User: How does a binder grip a surface where hydrophobic and aromatic side chains lie among charges of both signs? My target is the Sporulation initiation factor Spo0A C-terminal domain-containing protein from Ruminococcus sp., possibly just one domain of it.

Target: MNTTTLITTDETLIQHISETLIELGISQKYKGFNYVKDVIYLWMNTPIESDTYKSILKIVGQKYSIGPMSVNGAIKNALDAAWFCRTVNKNHELFEYLKSNQTFPPLPSEFVVVMTALIRNGNKIE

Starting 79-residue minibinder: MSPEKREMHRIKERLVQAAKDAGASPESVRRFSNLLQTLIAISKNLPLFLEAALDAAAVEAEDDKQFKAARELVKKPQQ

Folding the sequences together gives this model.
Amino acid sequence: MNTTTLITTDETLIQHISETLIELGISQKYKGFNYVKDVIYLWMNTPIESDTYKSILKIVGQKYSIGPMSVNGAIKNALDAAWFCRTVNKNHELFEYLKSNQTFPPLPSEFVVVMTALIRNGNKIE
Amino acid sequence: MSPEKREMHRIKERLVQAAKDAGASPESVRRFSNLLQTLIAISKNLPLFLEAALDAAAVEAEDDKQFKAARELVKKPQQ
Repeated sequence: MNTTTLITTDETLIQHISETLIELGISQKYKGFNYVKDVIYLWMNTPIESDTYKSILKIVGQKYSIGPMSVNGAIKNALDAAWFCRTVNKNHELFEYLKSNQTFPPLPSEFVVVMTALIRNGNKIE
Repeated sequence: MSPEKREMHRIKERLVQAAKDAGASPESVRRFSNLLQTLIAISKNLPLFLEAALDAAAVEAEDDKQFKAARELVKKPQQ
């Protein structure tokens, strides 16, 4: 197996994603919190190819009985709240990757891609 | 700057130019360029995330055509 072995357990990865979102200041009171957690989780476990993000939004939408663009909109609401209500943790080590050279707040797909990259890179076994 | 990072910046410039040539709006181009630059800063493995970045750009632009040429560059290795 590659050194990435570790898809150790679904629970461990889900918990890590959840803790990271909380540390960044994304509020659990928004529906978008659980949606973005699920989107990131699925992206971590899905081969990346054309239309992957749209397909993942569809899957999460089916889980919660809403359309894929409603999933995306709810994620946007959670991100907007974090940035405009100032709950986002500007002192978090990952914040620089979410604000630099981008319009704030980040758009949902941008946030998901960056977070997935950060989590994969941070979980890499040397 | 490491040779690996220099090569990733070359990949970024090719993809950004392909989107421009395909008619992507200045804002779509800026967001895509910024996303790629962020991914270069995070990862030694930019190619792993190119399709994800293209998906993100296409979703936010609501126009897959603007990124079709860039997507073809990702799917066809050099040679």

Model: It has to cover the nonpolar surface while finding partners for the polar groups it buries. This binder approaches mainly with helices 2 and 3. Every structure and outcome here reflects a prediction model's view of the interface, with no laboratory measurement behind it.

User: Does Arg30→Glu + Leu35→Thr in the binder enhance binding?

Model: Yes, it is predicted to enhance binding, and this becomes the working design. On helix 2, Glu30 rests against target Phe104, whereas Arg30 had no lasting partner. The smaller Thr35 only grazes target Glu110 and Val113, which leucine covered. Binder Arg31 also gains Phe104 and Leu39 gains target Val114, perhaps outweighing a lost salt bridge between binder Asp64 and target Lys54.

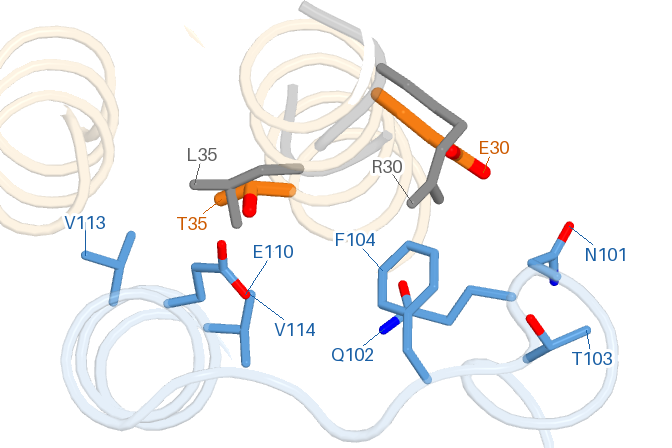
Arg30→Glu + Leu35→Thr near target Phe104, Glu110 and Val113, with old side chains gray, new ones orange and target residues blue. These views use one predicted model apiece and draw its polar contacts as dashes; a bond that most other predictions lack is treated as absent in the text.

User: Briefly: Arg31→Leu + Val59→Pro and binding?

Model: Predicted binding is greatly impaired. Leucine cannot keep Arg31's salt bridge to target Glu110, and it loses Phe104 too. On helix 3, Pro59 trades target Lys54 for Trp43, and the binder shifts. Both the missing charge and proline's tendency to distort helices could contribute.

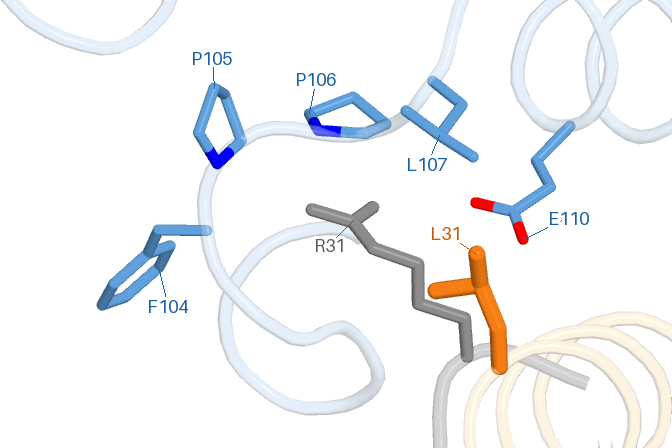
Arg31→Leu beside target Phe104, Leu107 and Glu110.

User: Is Ala41→Thr + Ile42→Leu tolerated without loss of affinity?

Model: No, predicted affinity drops. Late in helix 2, Thr41 adds a hydrogen bond to target Tyr97, while Leu42 gives up packing against target Ala117 and Asn121 and reaches Ile125. Leucine's different branching may fit less well, though either mutation could be responsible.

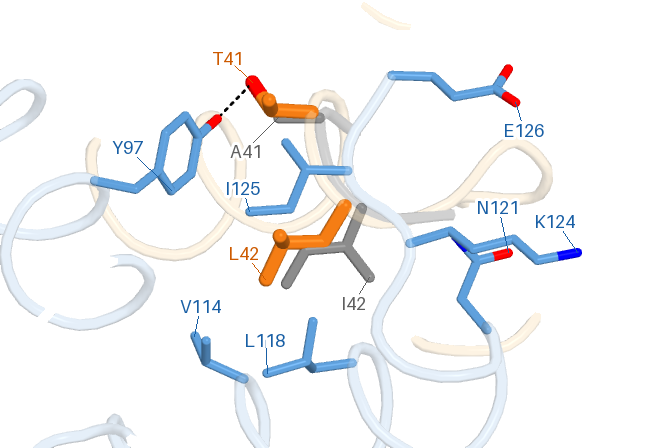
Ala41→Thr + Ile42→Leu among target Tyr97, Leu118, Asn121 and Ile125.

User: Is the Thr38→Leu + Asp55→Asn design a weaker or stronger partner?

Model: Weaker, the prediction suggests. Leu38 adds target Leu94 to helix 2's contacts. On helix 3, however, Asp55 hydrogen-bonded to the target backbone from Asp51 to Tyr53, and Asn55 bonds only to that of Ser50. A carboxylate probably suits this stretch better than a neutral amide does.

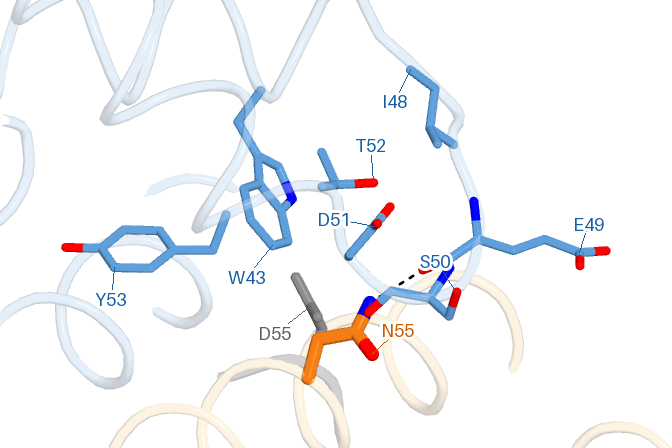
Asp55→Asn near target Ser50, Asp51, Thr52 and Tyr53.

User: Can you tell me if Arg31→Ile + Ile42→Leu makes this a weaker binder?

Model: Yes, a far weaker one in the prediction. Arg31 paired with target Glu110, and Ile42 lay against target Val114, Ala117 and Leu118. The mutant cannot be placed reliably, so there are no new contacts to interpret.

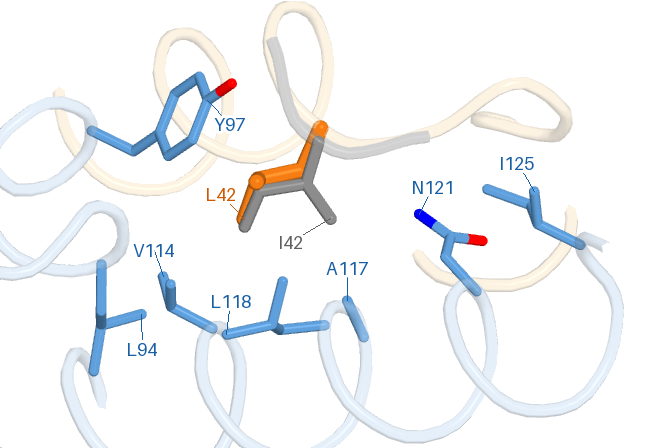
Ile42→Leu with target Val114, Ala117, Leu118 and Asn121.

User: What's the verdict on Glu30→Asp + Arg31→Leu?

Model: Unfavorable, with much weaker computed binding. Both positions lose target Phe104. Leu31 still lies against target Leu107 and Glu110 but forms no salt bridge, which suggests that nonpolar contact cannot replace arginine's reach and charge.

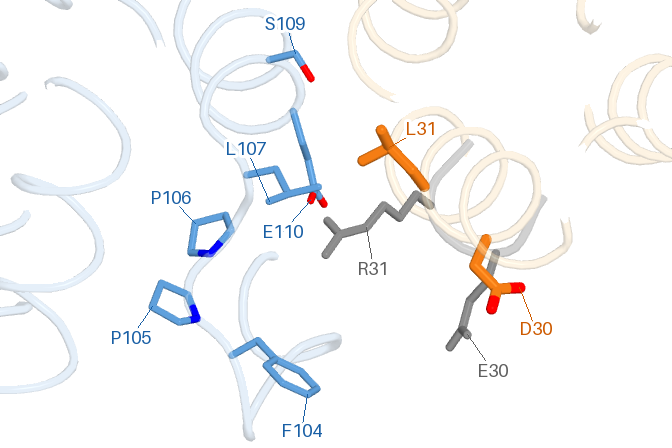
Glu30→Asp + Arg31→Leu near target Phe104, Leu107 and Glu110.

User: Does Ser28→Ala + Lys68→Arg enhance binding?

Model: No, modelled binding is essentially unaltered, and the working design stays. These positions, on helices 2 and 4, have no persistent contact with the target before or after.

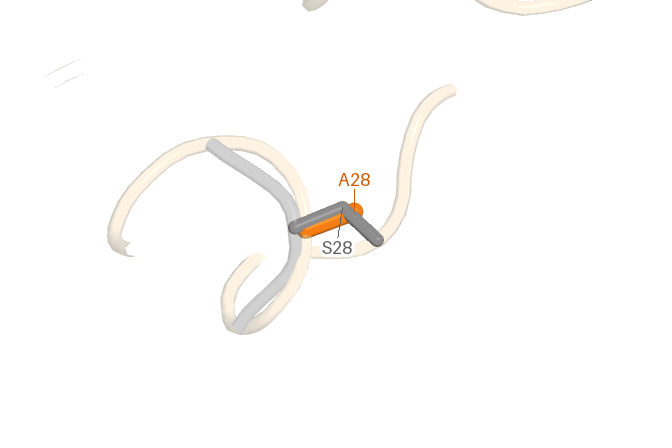
Ser28→Ala, with no target residue near enough to draw.

User: Briefly: Lys5→Ile + Phe49→Gln and binding?

Model: The pair is predicted to impair it severely. On helix 1, Ile5 forfeits lysine's salt bridge to target Glu126. On helix 3, the Phe49 ring covered target Thr116, Ala117 and Arg120, whereas glutamine meets only Ala117. Either loss could matter.

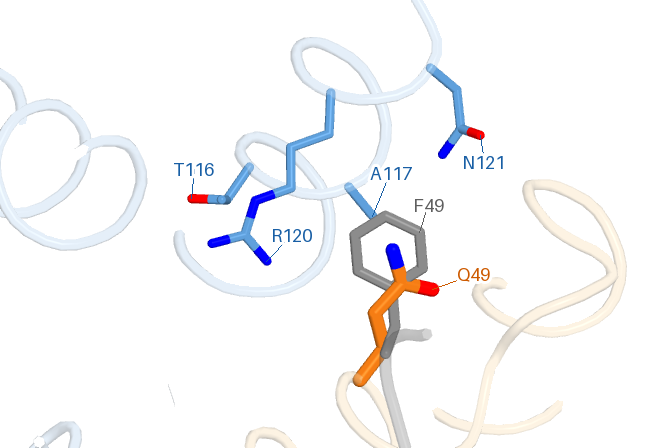
Phe49→Gln beside target Thr116, Ala117 and Arg120.

User: Is Ala52→Glu + Asp55→Glu tolerated without loss of affinity?

Model: Yes, and predicted affinity even improves, so both join the working design. On helix 3, Glu52 keeps alanine's packing and adds a hydrogen bond to target Trp43 and a salt bridge to Arg120. Glu55 retains the backbone hydrogen bonds, and its charge no longer sits close to that of target Asp51. The longer side chains plausibly deliver their carboxylates to better surroundings.

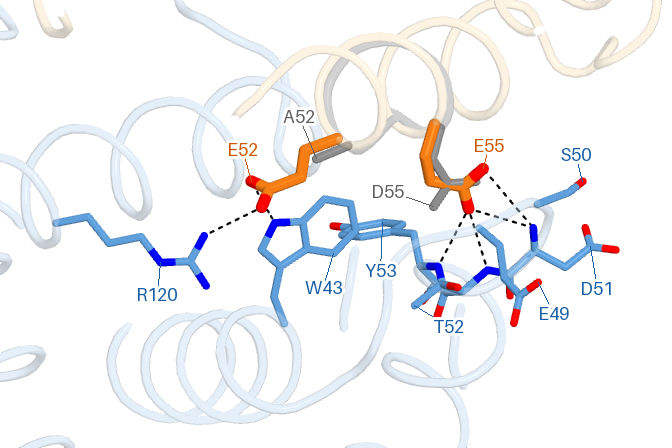
Ala52→Glu + Asp55→Glu among target Trp43, Asp51, Tyr53 and Arg120.

User: Is the Arg31→Trp + Ile42→Phe design a weaker or stronger partner?

Model: Much weaker, by the prediction, and no dependable bound arrangement emerges. Tryptophan cannot supply Arg31's charge to target Glu110, and phenylalanine might crowd Ile42's place by target Val114 and Ala117, but that is inference from the old contacts.

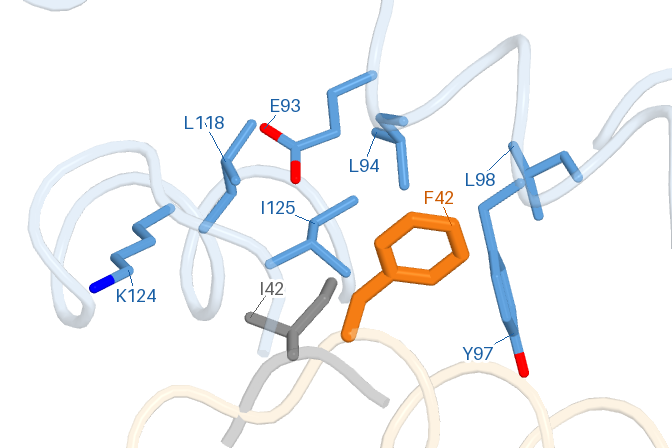
Ile42→Phe, laid onto the earlier design's pose, near target Tyr97, Leu98 and Leu118.

User: Would Ala41→Asn + Arg71→Gln make this a weaker binder?

Model: Yes, it is expected to be weaker. Asn41 adds a hydrogen bond to target Tyr97, while Gln71 on helix 4 loses arginine's contact with target Ser50. As with threonine at 41, the new bond may not repay the cost of taking a polar group out of water.

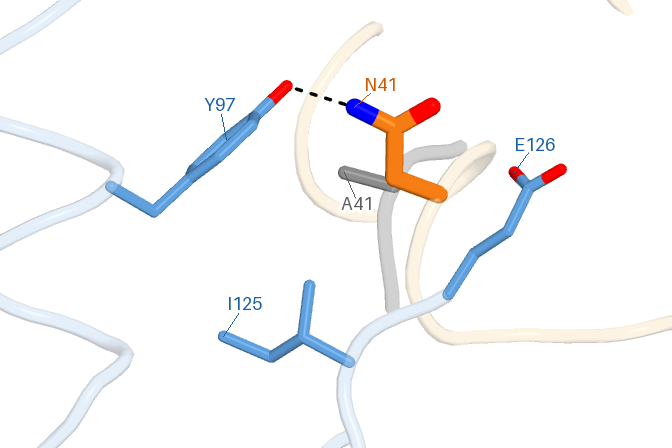
Ala41→Asn beside target Tyr97, Ile125 and Glu126.

User: What's the verdict on Arg31→Ile + Phe49→Trp?

Model: Strongly unfavorable for predicted binding. Isoleucine removes the charge that paired with target Glu110, and tryptophan enlarges the ring that lay on target Ala117 and Arg120. The modelled placement is too uncertain to show what either does instead.

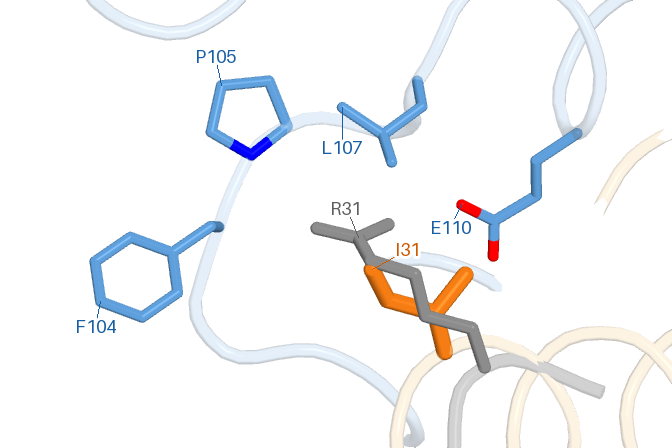
Arg31→Ile with target Phe104, Leu107 and Glu110.

User: Does Ala41→Pro + Glu52→Ala enhance binding?

Model: No, it sharply reduces computed binding. Proline, which lacks a backbone NH, loses Ala41's backbone hydrogen bond with target Glu126 and its contact with Tyr97. Ala52 gives up the polar bonds to target Trp43 and Arg120, and the binder moves. Earlier working designs managed with Ala52, which casts suspicion on proline without isolating it.

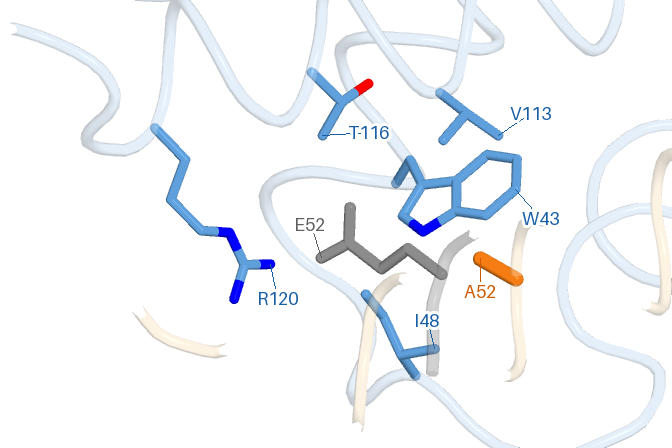
Glu52→Ala near target Trp43, Ile48, Val113 and Arg120.

User: Briefly: Glu55→Asp + Glu60→Met and binding?

Model: Predicted binding improves, and this becomes the working design. Asp55 leaves the target backbone around Thr52 and takes over Glu52's bonds to target Trp43 and Arg120. Met60 has no regular partner, whereas Glu60 hydrogen-bonded to target Ser109. Binder Glu62 now holds that backbone stretch, Lys44 gains target Asn121, and Phe49 loses its packing. Helix 3 seems to have reseated, so the gain may belong to the whole arrangement.

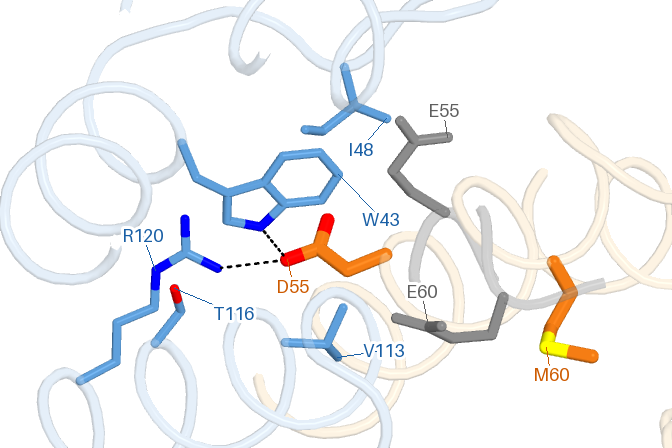
Glu55→Asp + Glu60→Met near target Trp43, Val113 and Arg120, with the old binder laid onto the new pose.

User: Is Ser43→Glu + Leu48→Met tolerated without loss of affinity?

Model: Yes, with predicted affinity about unchanged, though it is not carried forward. In a binder loop, Glu43 hydrogen-bonds to target Asn121, which serine merely brushed. Binder Lys44 and Glu52 lose their own bonds to it, so the exchange may cancel out. Position 48 stays at the fringe of the interface.

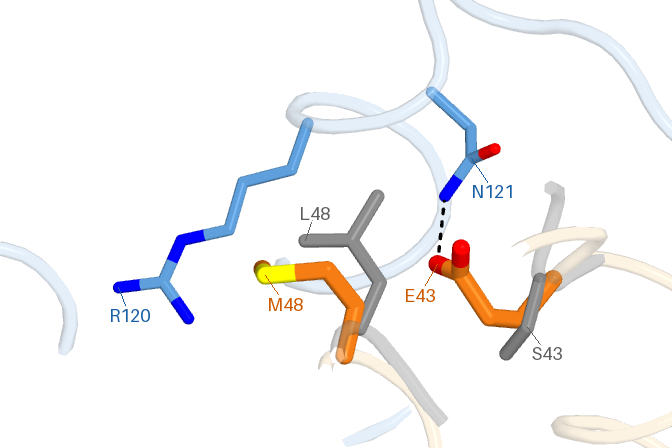
Ser43→Glu + Leu48→Met beside target Arg120 and Asn121.

User: Is the Gln37→Asn + Glu52→Gln design a weaker or stronger partner?

Model: Apparently neither, as modelled, so the working design stands. Position 37 on helix 2 bonds to target Tyr97 through its own backbone, which asparagine preserves. Gln52 stays against target Ala117 but drops the hydrogen bond to Asn121. Charge at 52 seems dispensable now that binder Asp55 pairs with target Arg120.

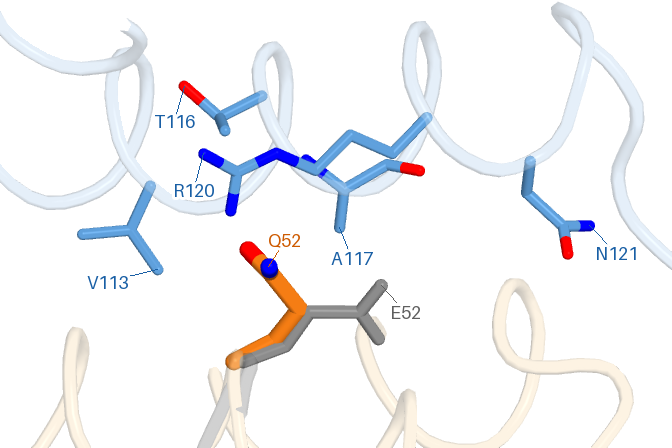
Glu52→Gln near target Ala117, Arg120 and Asn121.

User: Can you tell me if Glu51→Asp + Ala56→Lys makes this a weaker binder?

Model: Yes, predicted binding is weaker. On helix 3, Asp51 loses a glancing contact with target Arg120. Lys56 skims target Ser109, Glu110 and Val113 without a salt bridge, while binder Val59 loses Ser109 and Val113. Lysine may be too bulky for alanine's place.

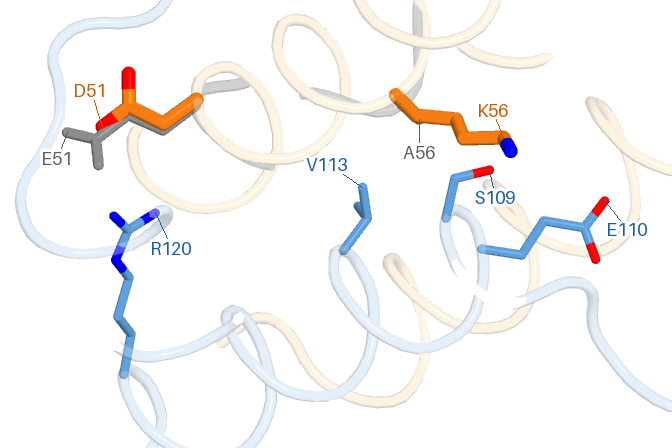
Glu51→Asp + Ala56→Lys with target Ser109, Glu110, Val113 and Arg120.

User: What's the verdict on Arg31→Leu + Glu62→Asp?

Model: Unfavorable, with far weaker binding predicted. Leu31 again lacks the salt bridge to target Glu110. On helix 3, Asp62 loses glutamate's hydrogen bonds to the target backbone from Thr52 to Lys54, yet stays near the like charge of target Asp51. It is probably too short to reach those partners.

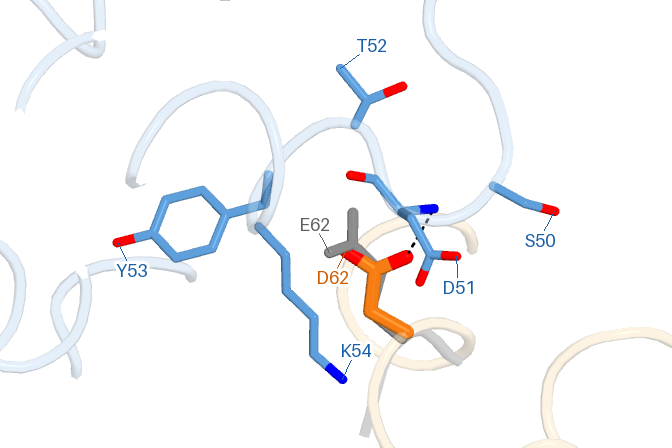
Glu62→Asp beside target Asp51, Thr52, Tyr53 and Lys54.

User: Which design comes out best overall?

Model: The one carrying Arg30→Glu + Leu35→Thr + Ala52→Glu + Glu60→Met, with position 55 back at its original aspartate. Its interface is modelled with confidence, and it is predicted to bind far better than the start.

Final design: MSPEKREMHRIKERLVQAAKDAGASPESVERFSNTLQTLIAISKNLPLFLEEALDAAAVMAEDDKQFKAARELVKKPQQ

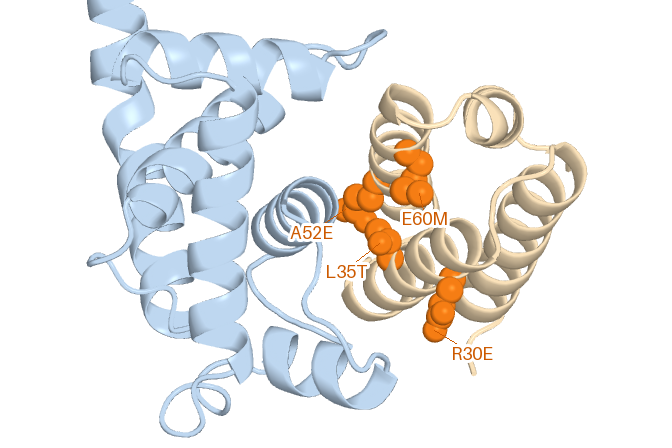
The final complex, with the target pale blue, the binder pale orange and side chains that differ from the start as orange spheres.

User: So what does this target want from a binder?

Model: The predictions favor a compact nonpolar center with well-placed charges around it, although paired mutations leave each residue's share uncertain.

On binder helix 2, they favor arginine at 31 opposite target Glu110, since every design replacing it fares far worse. Binder Thr38, Leu39, Ala41 and Ile42 cover the target patch of Tyr97, Leu98, Val113, Val114 and Ala117, with alanine preferred at 41 and isoleucine at 42.

On helix 3, they favor carboxylates of suitable reach: Asp55 for target Trp43 and Arg120, and Glu62 for the target backbone from Thr52 to Lys54. Between them, the binder does well with a small residue at 56 and a nonpolar valine at 59.

They argue against proline in either helix, uncharged replacements at 31, extra bulk at 41, 42 or 56, and shortening Glu62. An added hydrogen bond is not by itself a reason to expect tighter binding.